# Fitting a minibinder to a terminase small subunit

The starting design is a 68-residue minibinder with three helices. It sits across the helices and an adjoining loop of its target, the terminase small subunit from an unclassified Mesorhizobium. All structures and binding effects described here are computed, not measured in a laboratory.

Target sequence: MALELTESKSAFAKRLNASKARISQLVKAGLPCTSQGQVRIDAALRWIRENVNASPGRPQGSANSDDGELLAARVRLVTLQADRAETELAVRRGELISKHAAAIGVRAMVRTLRDNILNIPSRYGAEIAAELDVDHPKLAAALEVLLRNALVEIAKRPRPSYFEAEALASQPAIWEKGGL

Starting design: MPGFDELEPEERVDYVFAFARENGLPPPSRREAERIALSLVNVYQIFDPDSPEADEIAIEVYRELVGR

This is the structural model for those sequences.
Amino acid sequence: MALELTESKSAFAKRLNASKARISQLVKAGLPCTSQGQVRIDAALRWIRENVNASPGRPQGSANSDDGELLAARVRLVTLQADRAETELAVRRGELISKHAAAIGVRAMVRTLRDNILNIPSRYGAEIAAELDVDHPKLAAALEVLLRNALVEIAKRPRPSYFEAEALASQPAIWEKGGL
Amino acid sequence: MPGFDELEPEERVDYVFAFARENGLPPPSRREAERIALSLVNVYQIFDPDSPEADEIAIEVYRELVGR
């Protein structure tokens, strides 16, 4: 449910601390606008980043590039501010959660699974012992040791925490075990 | 309040050095401490860090990775 923000060329000029004439030049060069002449803010910021100062910069050789460098720096600042606001909105909509809240959830889920696994000998041990015609208390004790050792072995495997690996979750190799 | 799995990597390594001192374990190399810290994330996610069981498993992990 994302809304595309638009504004007048004059308002966009104020956003970037640039002249209205400068924005009009960018519009002629292809700055993203609606059919009604409104500047598409996010697309325009991206367009400027890609199309203004895209050439290799030589600060000593171009006095007019000082305006382009200031514009690029302002676009970076405005973009970072917009990214922060988007992150805050995503948290409110439940699309993101804090690292702390995620850690609490992961611990709770893992410990519930641990408890259910370690409960197997007491819940099912008598049935299995009867089917196999073996001593129930001895079977249950052996299963408890085995399941605990399996959990310890899982814990011993060194791997990145879920939160540090999450930044790489978009990689196409997630199904090929080499991906993070 | 923050859990072990919420610490920065350097903070986790500092914890491992302190853990070794508090439990009378041989001091680790930096590389060893980094590996131990990663395994302790798993230990403290699976087992309650306030339990004696977690401490026993953490010591076991430590000794296995240090090998001394």

The binder's second helix lies at the center, where Asn42 hydrogen-bonds to the backbone of target Ala155 and Arg157, and Ile46 rests on target Val110 and Ala155. Just beyond it, Phe47 covers target Leu151 and Val152. Charges flank this center: binder Asp5 and Glu6 pair with target Arg107, and binder Glu60 and Glu64 with target Lys156.

Each candidate makes changes to the baseline, the best binder design so far, and is compared with it.

## 1. L38F + F47V + E64Q

What happens when position 38 gains a ring, 47 loses one and 64 turns neutral?

Prediction: This candidate is predicted to bind far more weakly, and it cannot be placed reliably. Valine may cover target Leu151 and Val152 poorly, and glutamine cannot keep the salt bridge to target Lys156.

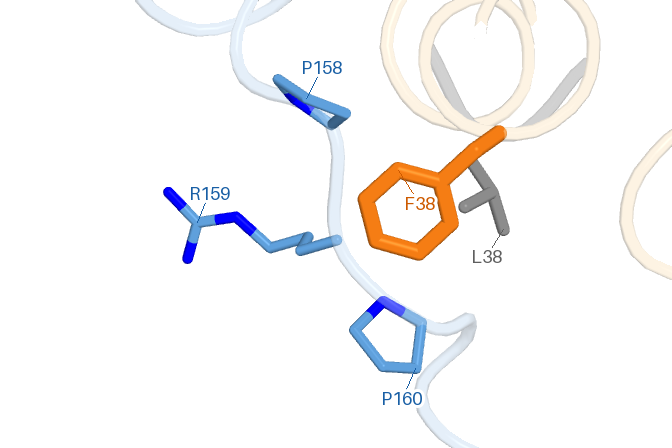
L38F overlaid on the baseline pose near target Pro158, Arg159 and Pro160, with the old side chain gray, the new one orange and target residues blue. These views use one predicted model apiece and draw its polar contacts as dashes; the description keeps to bonds found in a majority of the models.

## 2. L38K + V41F

Do lysine and phenylalanine suit the second helix?

Prediction: Predicted affinity falls. Binder Leu38 and Val41 only graze the target loop from Pro158 to Ser161. With the new placement uncertain, the contacts do not explain the decline.

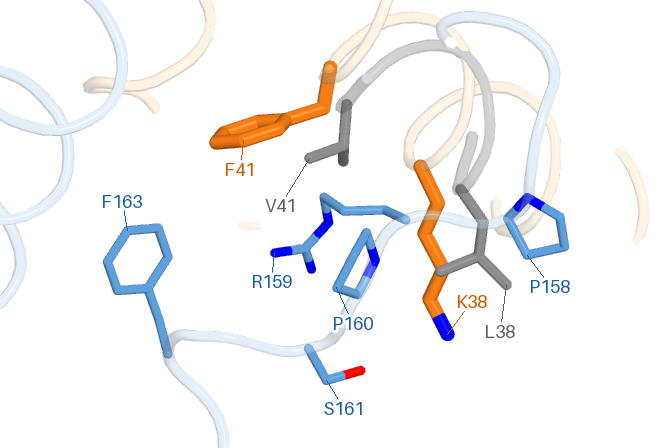
L38K and V41F beside target Pro158, Arg159, Pro160 and Ser161.

## 3. E6Y + D48W

Can aromatic rings replace two acids in the binder's loops?

Prediction: The pair is computed to be unfavorable, with no dependable bound structure. Binder Glu6 forms a salt bridge with target Arg107, while Asp48 brushes target Arg114. Removing negative charge near these arginines plausibly hurts.

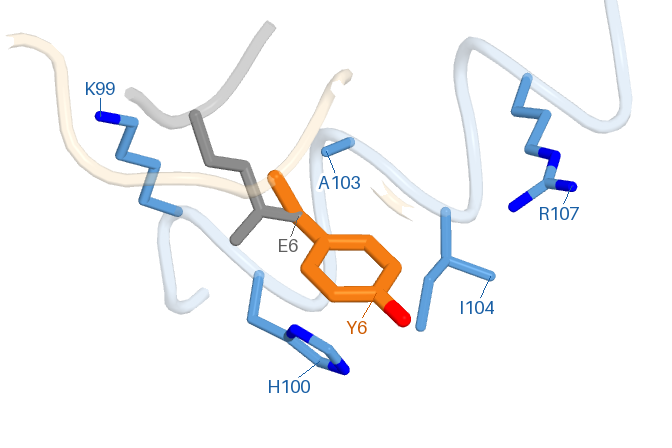
E6Y among target Lys99, His100, Ala103 and Arg107.

## 4. E6H + R35Y

How about histidine at position 6, with tyrosine at 35?

Prediction: The candidate is predicted to bind worse, and its position is unresolved. Histidine cannot reproduce glutamate's pairing with target Arg107, though replacing Arg35, which skims target Pro158, may also matter.

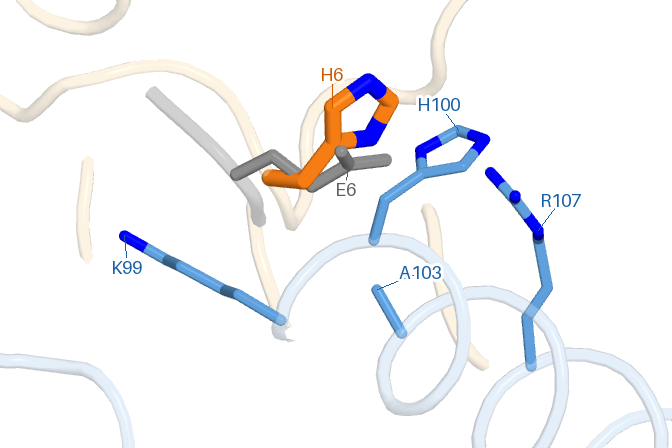
E6H near target His100 and Arg107.

## 5. L38F + Q45R

What do a ring at position 38 and a positive charge at 45 bring?

Prediction: Predicted affinity falls sharply. No trustworthy complex emerges, but in the baseline the backbone of Gln45 hydrogen-bonds to target Arg111. Another arginine could be repelled in this positive neighborhood.

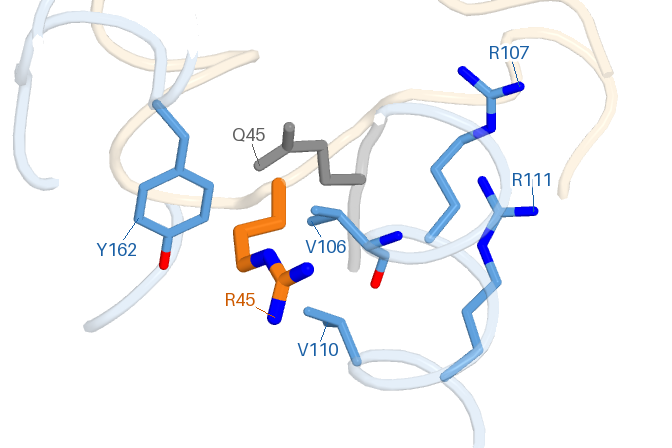
Q45R overlaid on the baseline pose near target Arg107, Val110 and Arg111.

## 6. V41F + F47Y

How does phenylalanine at position 41 fare alongside tyrosine at 47?

Prediction: This candidate is predicted to bind more tightly, and both changes enter the baseline. Phe41 rests against target Ser161, which valine hardly reaches. The ring at 47 moves from target Leu151 and Val152 to Arg114 and Ala155, a more polar setting that may suit tyrosine's hydroxyl.

Binder Val43 also gains a backbone hydrogen bond with target Ala155, while Glu53 loses its salt bridge to target Arg148. Neither change can be credited alone.

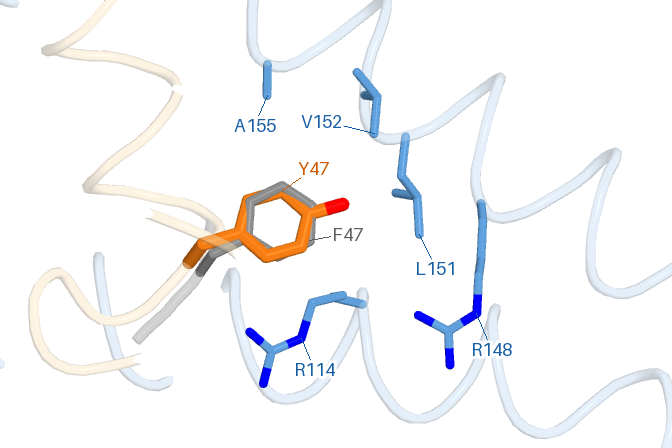
F47Y among target Arg114, Leu151, Val152 and Ala155.

## 7. E6W + R12F

Can large rings stand in for charges near the binder's N-terminus?

Prediction: The result is far inferior by the score. Its placement is uncertain, but neutral rings cannot keep the salt bridges from Glu6 to target Arg107 and from Arg12 to target Glu164, a likely cost.

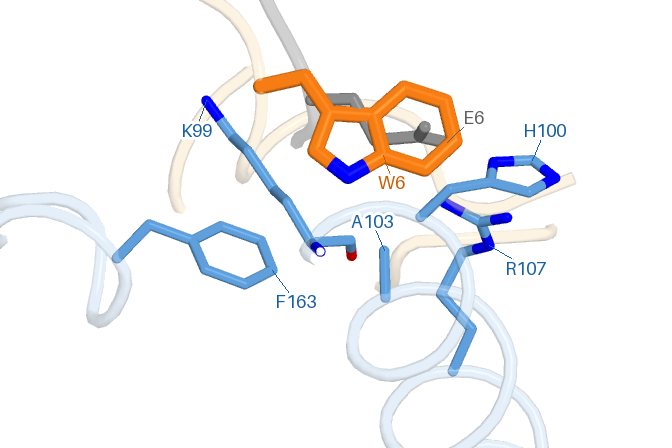
E6W overlaid on the baseline pose near target His100, Arg107 and Phe163.

## 8. E6I + V61E

What if position 6 turns hydrophobic and 61 turns acidic?

Prediction: Binding is predicted to be much weaker, without a reliable structure. Isoleucine lacks the polar group that Glu6 offers target His100 and Arg107. Binder Val61 leans on target Lys156, and glutamate there may crowd the charges of binder Glu60 and Glu64.

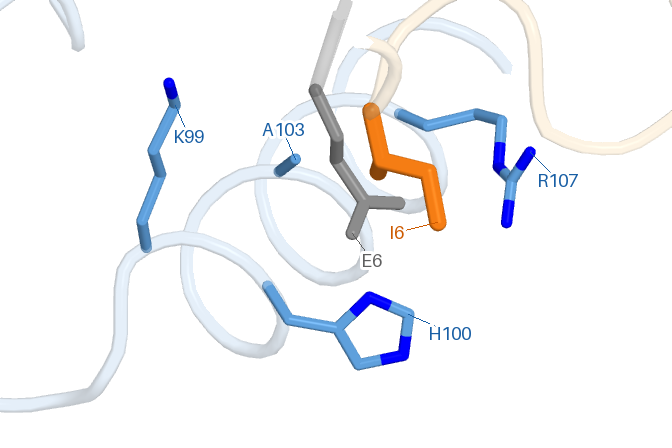
E6I beside target His100, Ala103 and Arg107.

## 9. L7A + Y47F

What follows from trimming Leu7 and restoring phenylalanine at 47?

Prediction: Predicted affinity falls. Ala7 loses leucine's faint contact with target Lys99 and Glu164, and Phe47 returns to target Leu151 and Val152. The binder shifts, and its Glu6 and Glu8 lose bonds to target Lys99. Either change could be responsible.

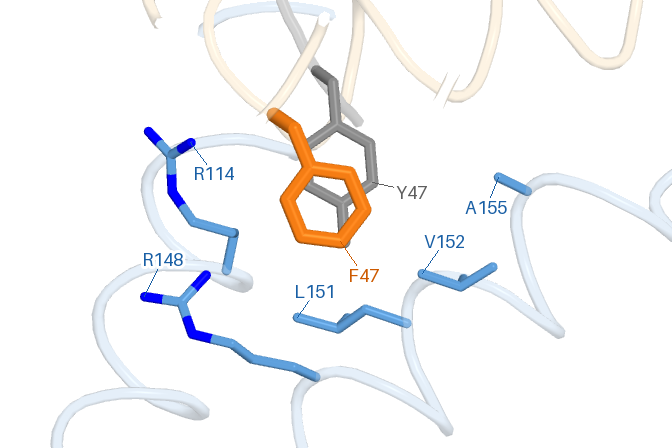
Y47F near target Arg114, Leu151, Val152 and Ala155.

## 10. L38E + F41V + Y47F

Does an acid at 38 suit the original residues at 41 and 47?

Prediction: The combination is computed to be unfavorable. Glu38 only skims target Pro158, where leucine sits snugly, Val41 lets go of target Ser161, and Phe47 moves to target Leu151. The backbone bond between Val43 and target Ala155 disappears too, suggesting a looser seat for the second helix.

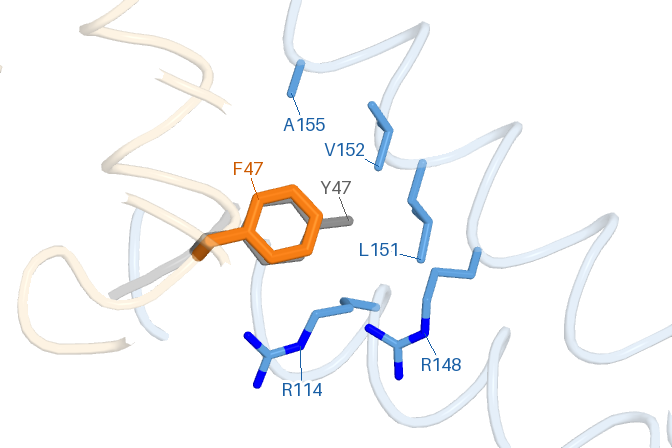
Y47F with target Arg114, Leu151 and Ala155.

## 11. G3L + D5E + Q45D

What comes of leucine at 3, a longer acid at 5 and a new acid at 45?

Prediction: Predicted affinity rises, and all three changes carry forward. Where glycine merely brushes target Arg107, Leu3 lies against target His100 and Ala103. Position 5 switches its salt bridge from target Arg107 to Arg159 and meets target Lys99 and Phe163.

Asp45 keeps the backbone bond to target Arg111 and adds salt bridges to target Arg107 and Arg159. Together, the added packing and charge pairing appear to outweigh binder Glu6 losing its own bridge to target Arg107.

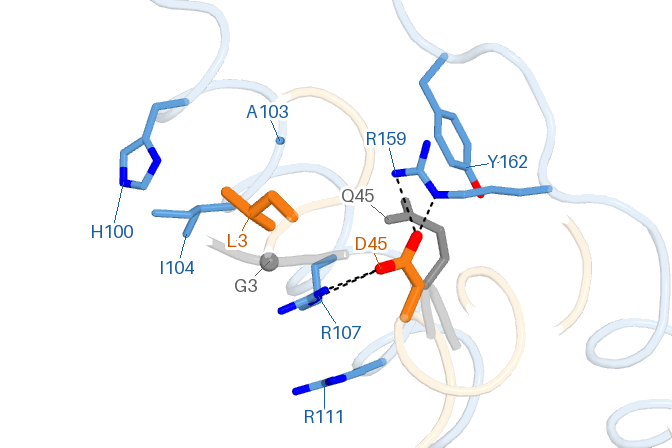
Q45D and G3L among target His100, Ala103, Arg107, Arg111 and Arg159.

## 12. P2D + E6G + V43F

How does the binder respond to a more flexible opening loop and a bulkier residue 43?

Prediction: It is predicted to bind far worse, with no clear placement. Glycine removes the side chain that meets target His100, and phenylalanine may be too large where Val43 nestles against target Ala155.

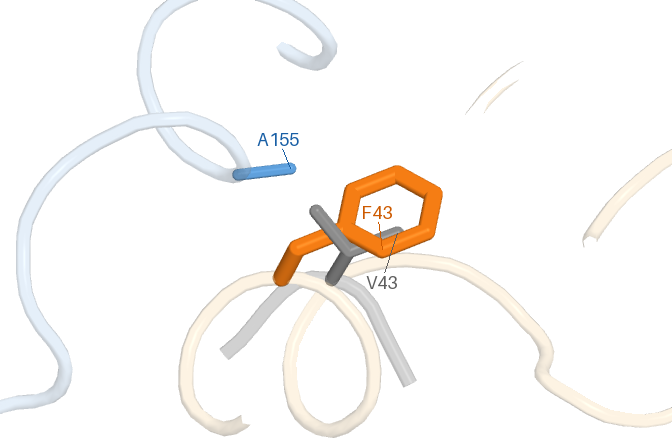
V43F overlaid on the baseline pose beside target Ala155.

## 13. L3R + D45Y + Y47F

What about arginine at 3, tyrosine at 45 and phenylalanine at 47?

Prediction: These changes are computed to be strongly unfavorable, and the complex is poorly defined. Tyrosine cannot keep the salt bridges from Asp45 to target Arg107 and Arg159, and Arg3 brings positive charge toward an already positive surface. Both could contribute, as could losing Tyr47.

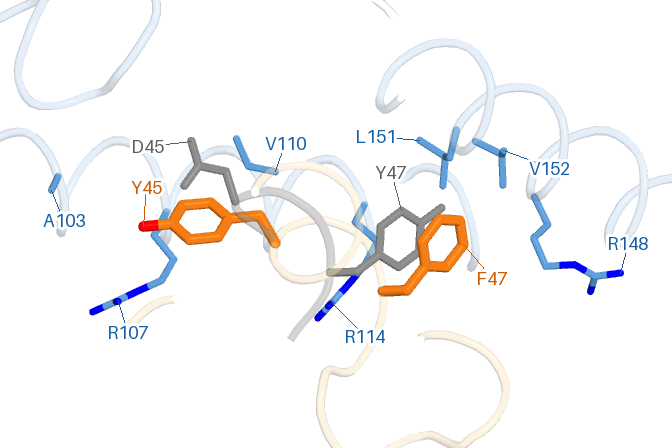
D45Y and Y47F near target Arg107, Val110, Arg114 and Leu151.

## 14. N42M + Y47F

Can methionine serve at 42, with phenylalanine at 47?

Prediction: Predicted affinity falls steeply. Binder Asn42 hydrogen-bonds to the backbone of target Ile154, Ala155 and Arg157, whereas methionine simply rests on target Ala155 and Arg159. Phe47 again moves to target Leu151 and Val152. Losing asparagine's amide is a likely cause, although its effect is not isolated.

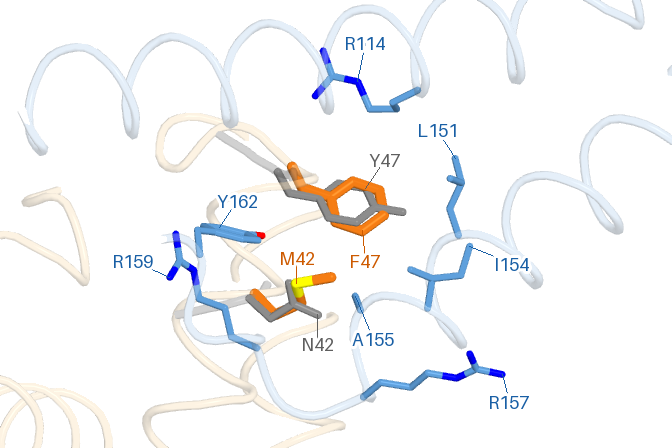
N42M and Y47F among target Leu151, Ile154, Ala155, Arg157 and Arg159.

## 15. E5A + Y47K + E60D

What happens with shorter side chains at 5 and 60 and lysine at 47?

Prediction: The candidate is far inferior by the score, and its new contacts are uncertain. Alanine gives up the salt bridge to target Arg159, lysine may be repelled by target Arg114, and aspartate may fall short of target Lys156.

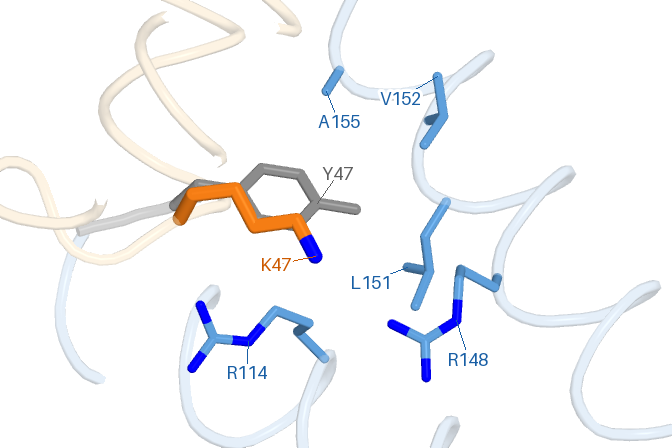
Y47K overlaid on the baseline pose near target Arg114, Arg148 and Ala155.

## 16. Y44K + E64D

How do lysine at 44 and a shorter acid at 64 compare?

Prediction: This candidate is predicted to bind much more weakly and has no settled position. Binder Tyr44 bonds to target Arg111 through its backbone, so lysine would bring like charges close. Aspartate may also reach target Lys156 less easily than glutamate.

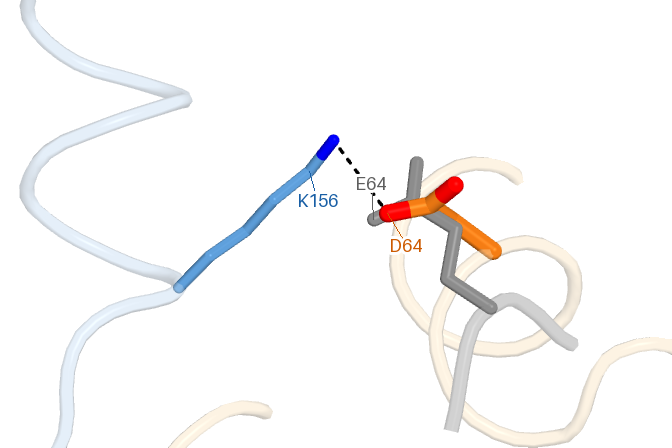
E64D beside target Lys156.

## 17. P2F + S39P + I46L

What do phenylalanine at 2, proline at 39 and leucine at 46 offer?

Prediction: The set is computed to be highly unfavorable. Position 2 gains a backbone bond to target Arg107, but Pro39 loses serine's hydrogen bond to the backbone of target Lys156 and may strain the second helix. Leu46 still meets target Val110 and Ala155 but no longer Ile154, hinting that shape matters here.

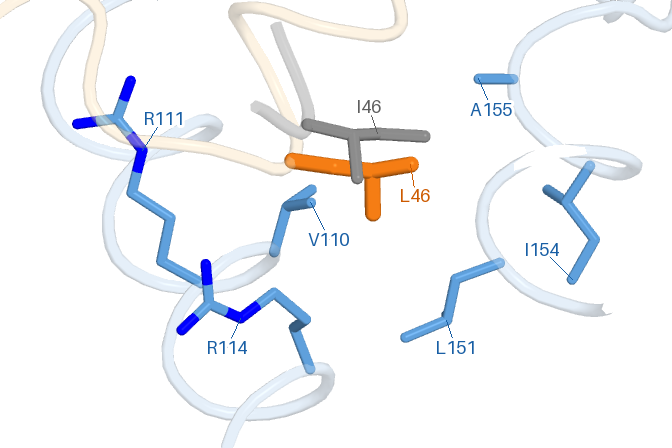
I46L among target Val110, Arg114, Ile154 and Ala155.

## 18. L38K + E56R

What is the effect of positive charges at 38 and 56?

Prediction: The candidate is predicted to bind better, and both changes are kept. Lys38 retains the backbone bond to target Arg159 but loses leucine's contact with target Pro158. Position 56 has no lasting target contact before or after.

These local contacts do not explain the gain, which may be indirect. Binder Leu3 trades target His100 for Ile104, and Glu5 leaves target Lys99 while gaining hydrogen bonds to target Ser161 and the Tyr162 backbone.

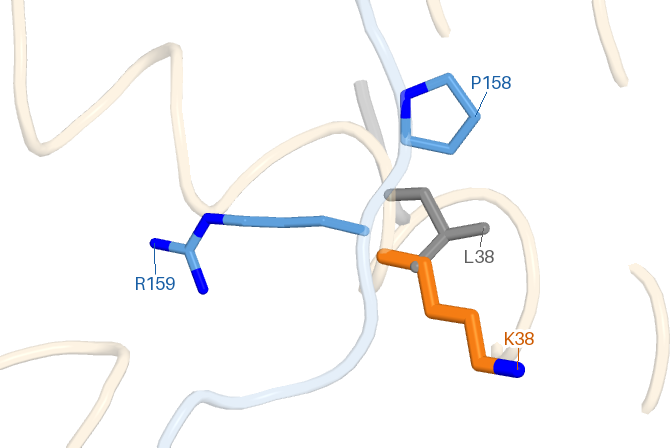
L38K beside target Pro158 and Arg159.

## What this target wants from a binder

Candidate 18 is the best design overall. It carries G3L + D5E + L38K + V41F + Q45D + F47Y + E56R, has a confidently modelled interface, and is predicted to bind far better than the start.

Final design: MPLFEELEPEERVDYVFAFARENGLPPPSRREAERIAKSLFNVYDIYDPDSPEADRIAIEVYRELVGR

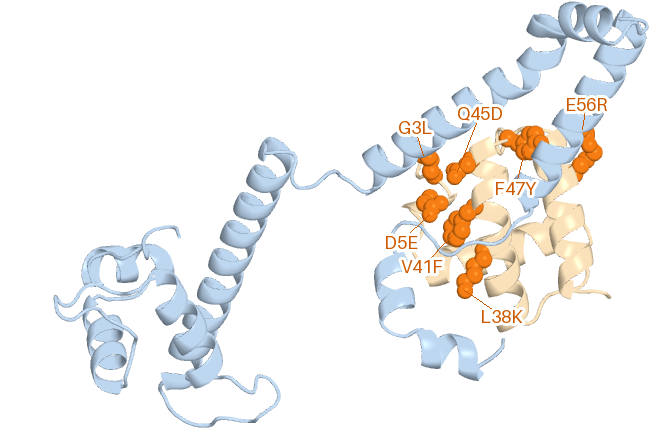
The final complex, with the target pale blue, the binder pale orange and side chains that differ from the start shown as orange spheres.

The predictions favor acids facing this target's many positive charges: binder Glu5 and Asp45 at target Arg159, binder Glu8 at target Lys99, and binder Glu60 and Glu64 at target Lys156. Binder Arg12 supplies the opposite pairing with target Glu164. Every candidate that replaces binder Glu6, which bonds to target His100, is predicted to bind worse.

At the center, they favor an amide at binder position 42 to bond with the target backbone, compact valine at 43 against target Ala155, and isoleucine at 46 against target Val110 and Ile154. Around these, the preferred combination has phenylalanine at 41, tyrosine at 47 and aliphatic side chains at 3 and 61.

The predictions discourage positive charge at binder positions 44, 45 and 47, proline at 39, bulk at 43, and shortening or removing the acids that meet target Lys156. Because the changes come in groups, each preference is an inference, and context matters: L38K and V41F are computed to be unfavorable together in the starting design, yet both belong to the final one.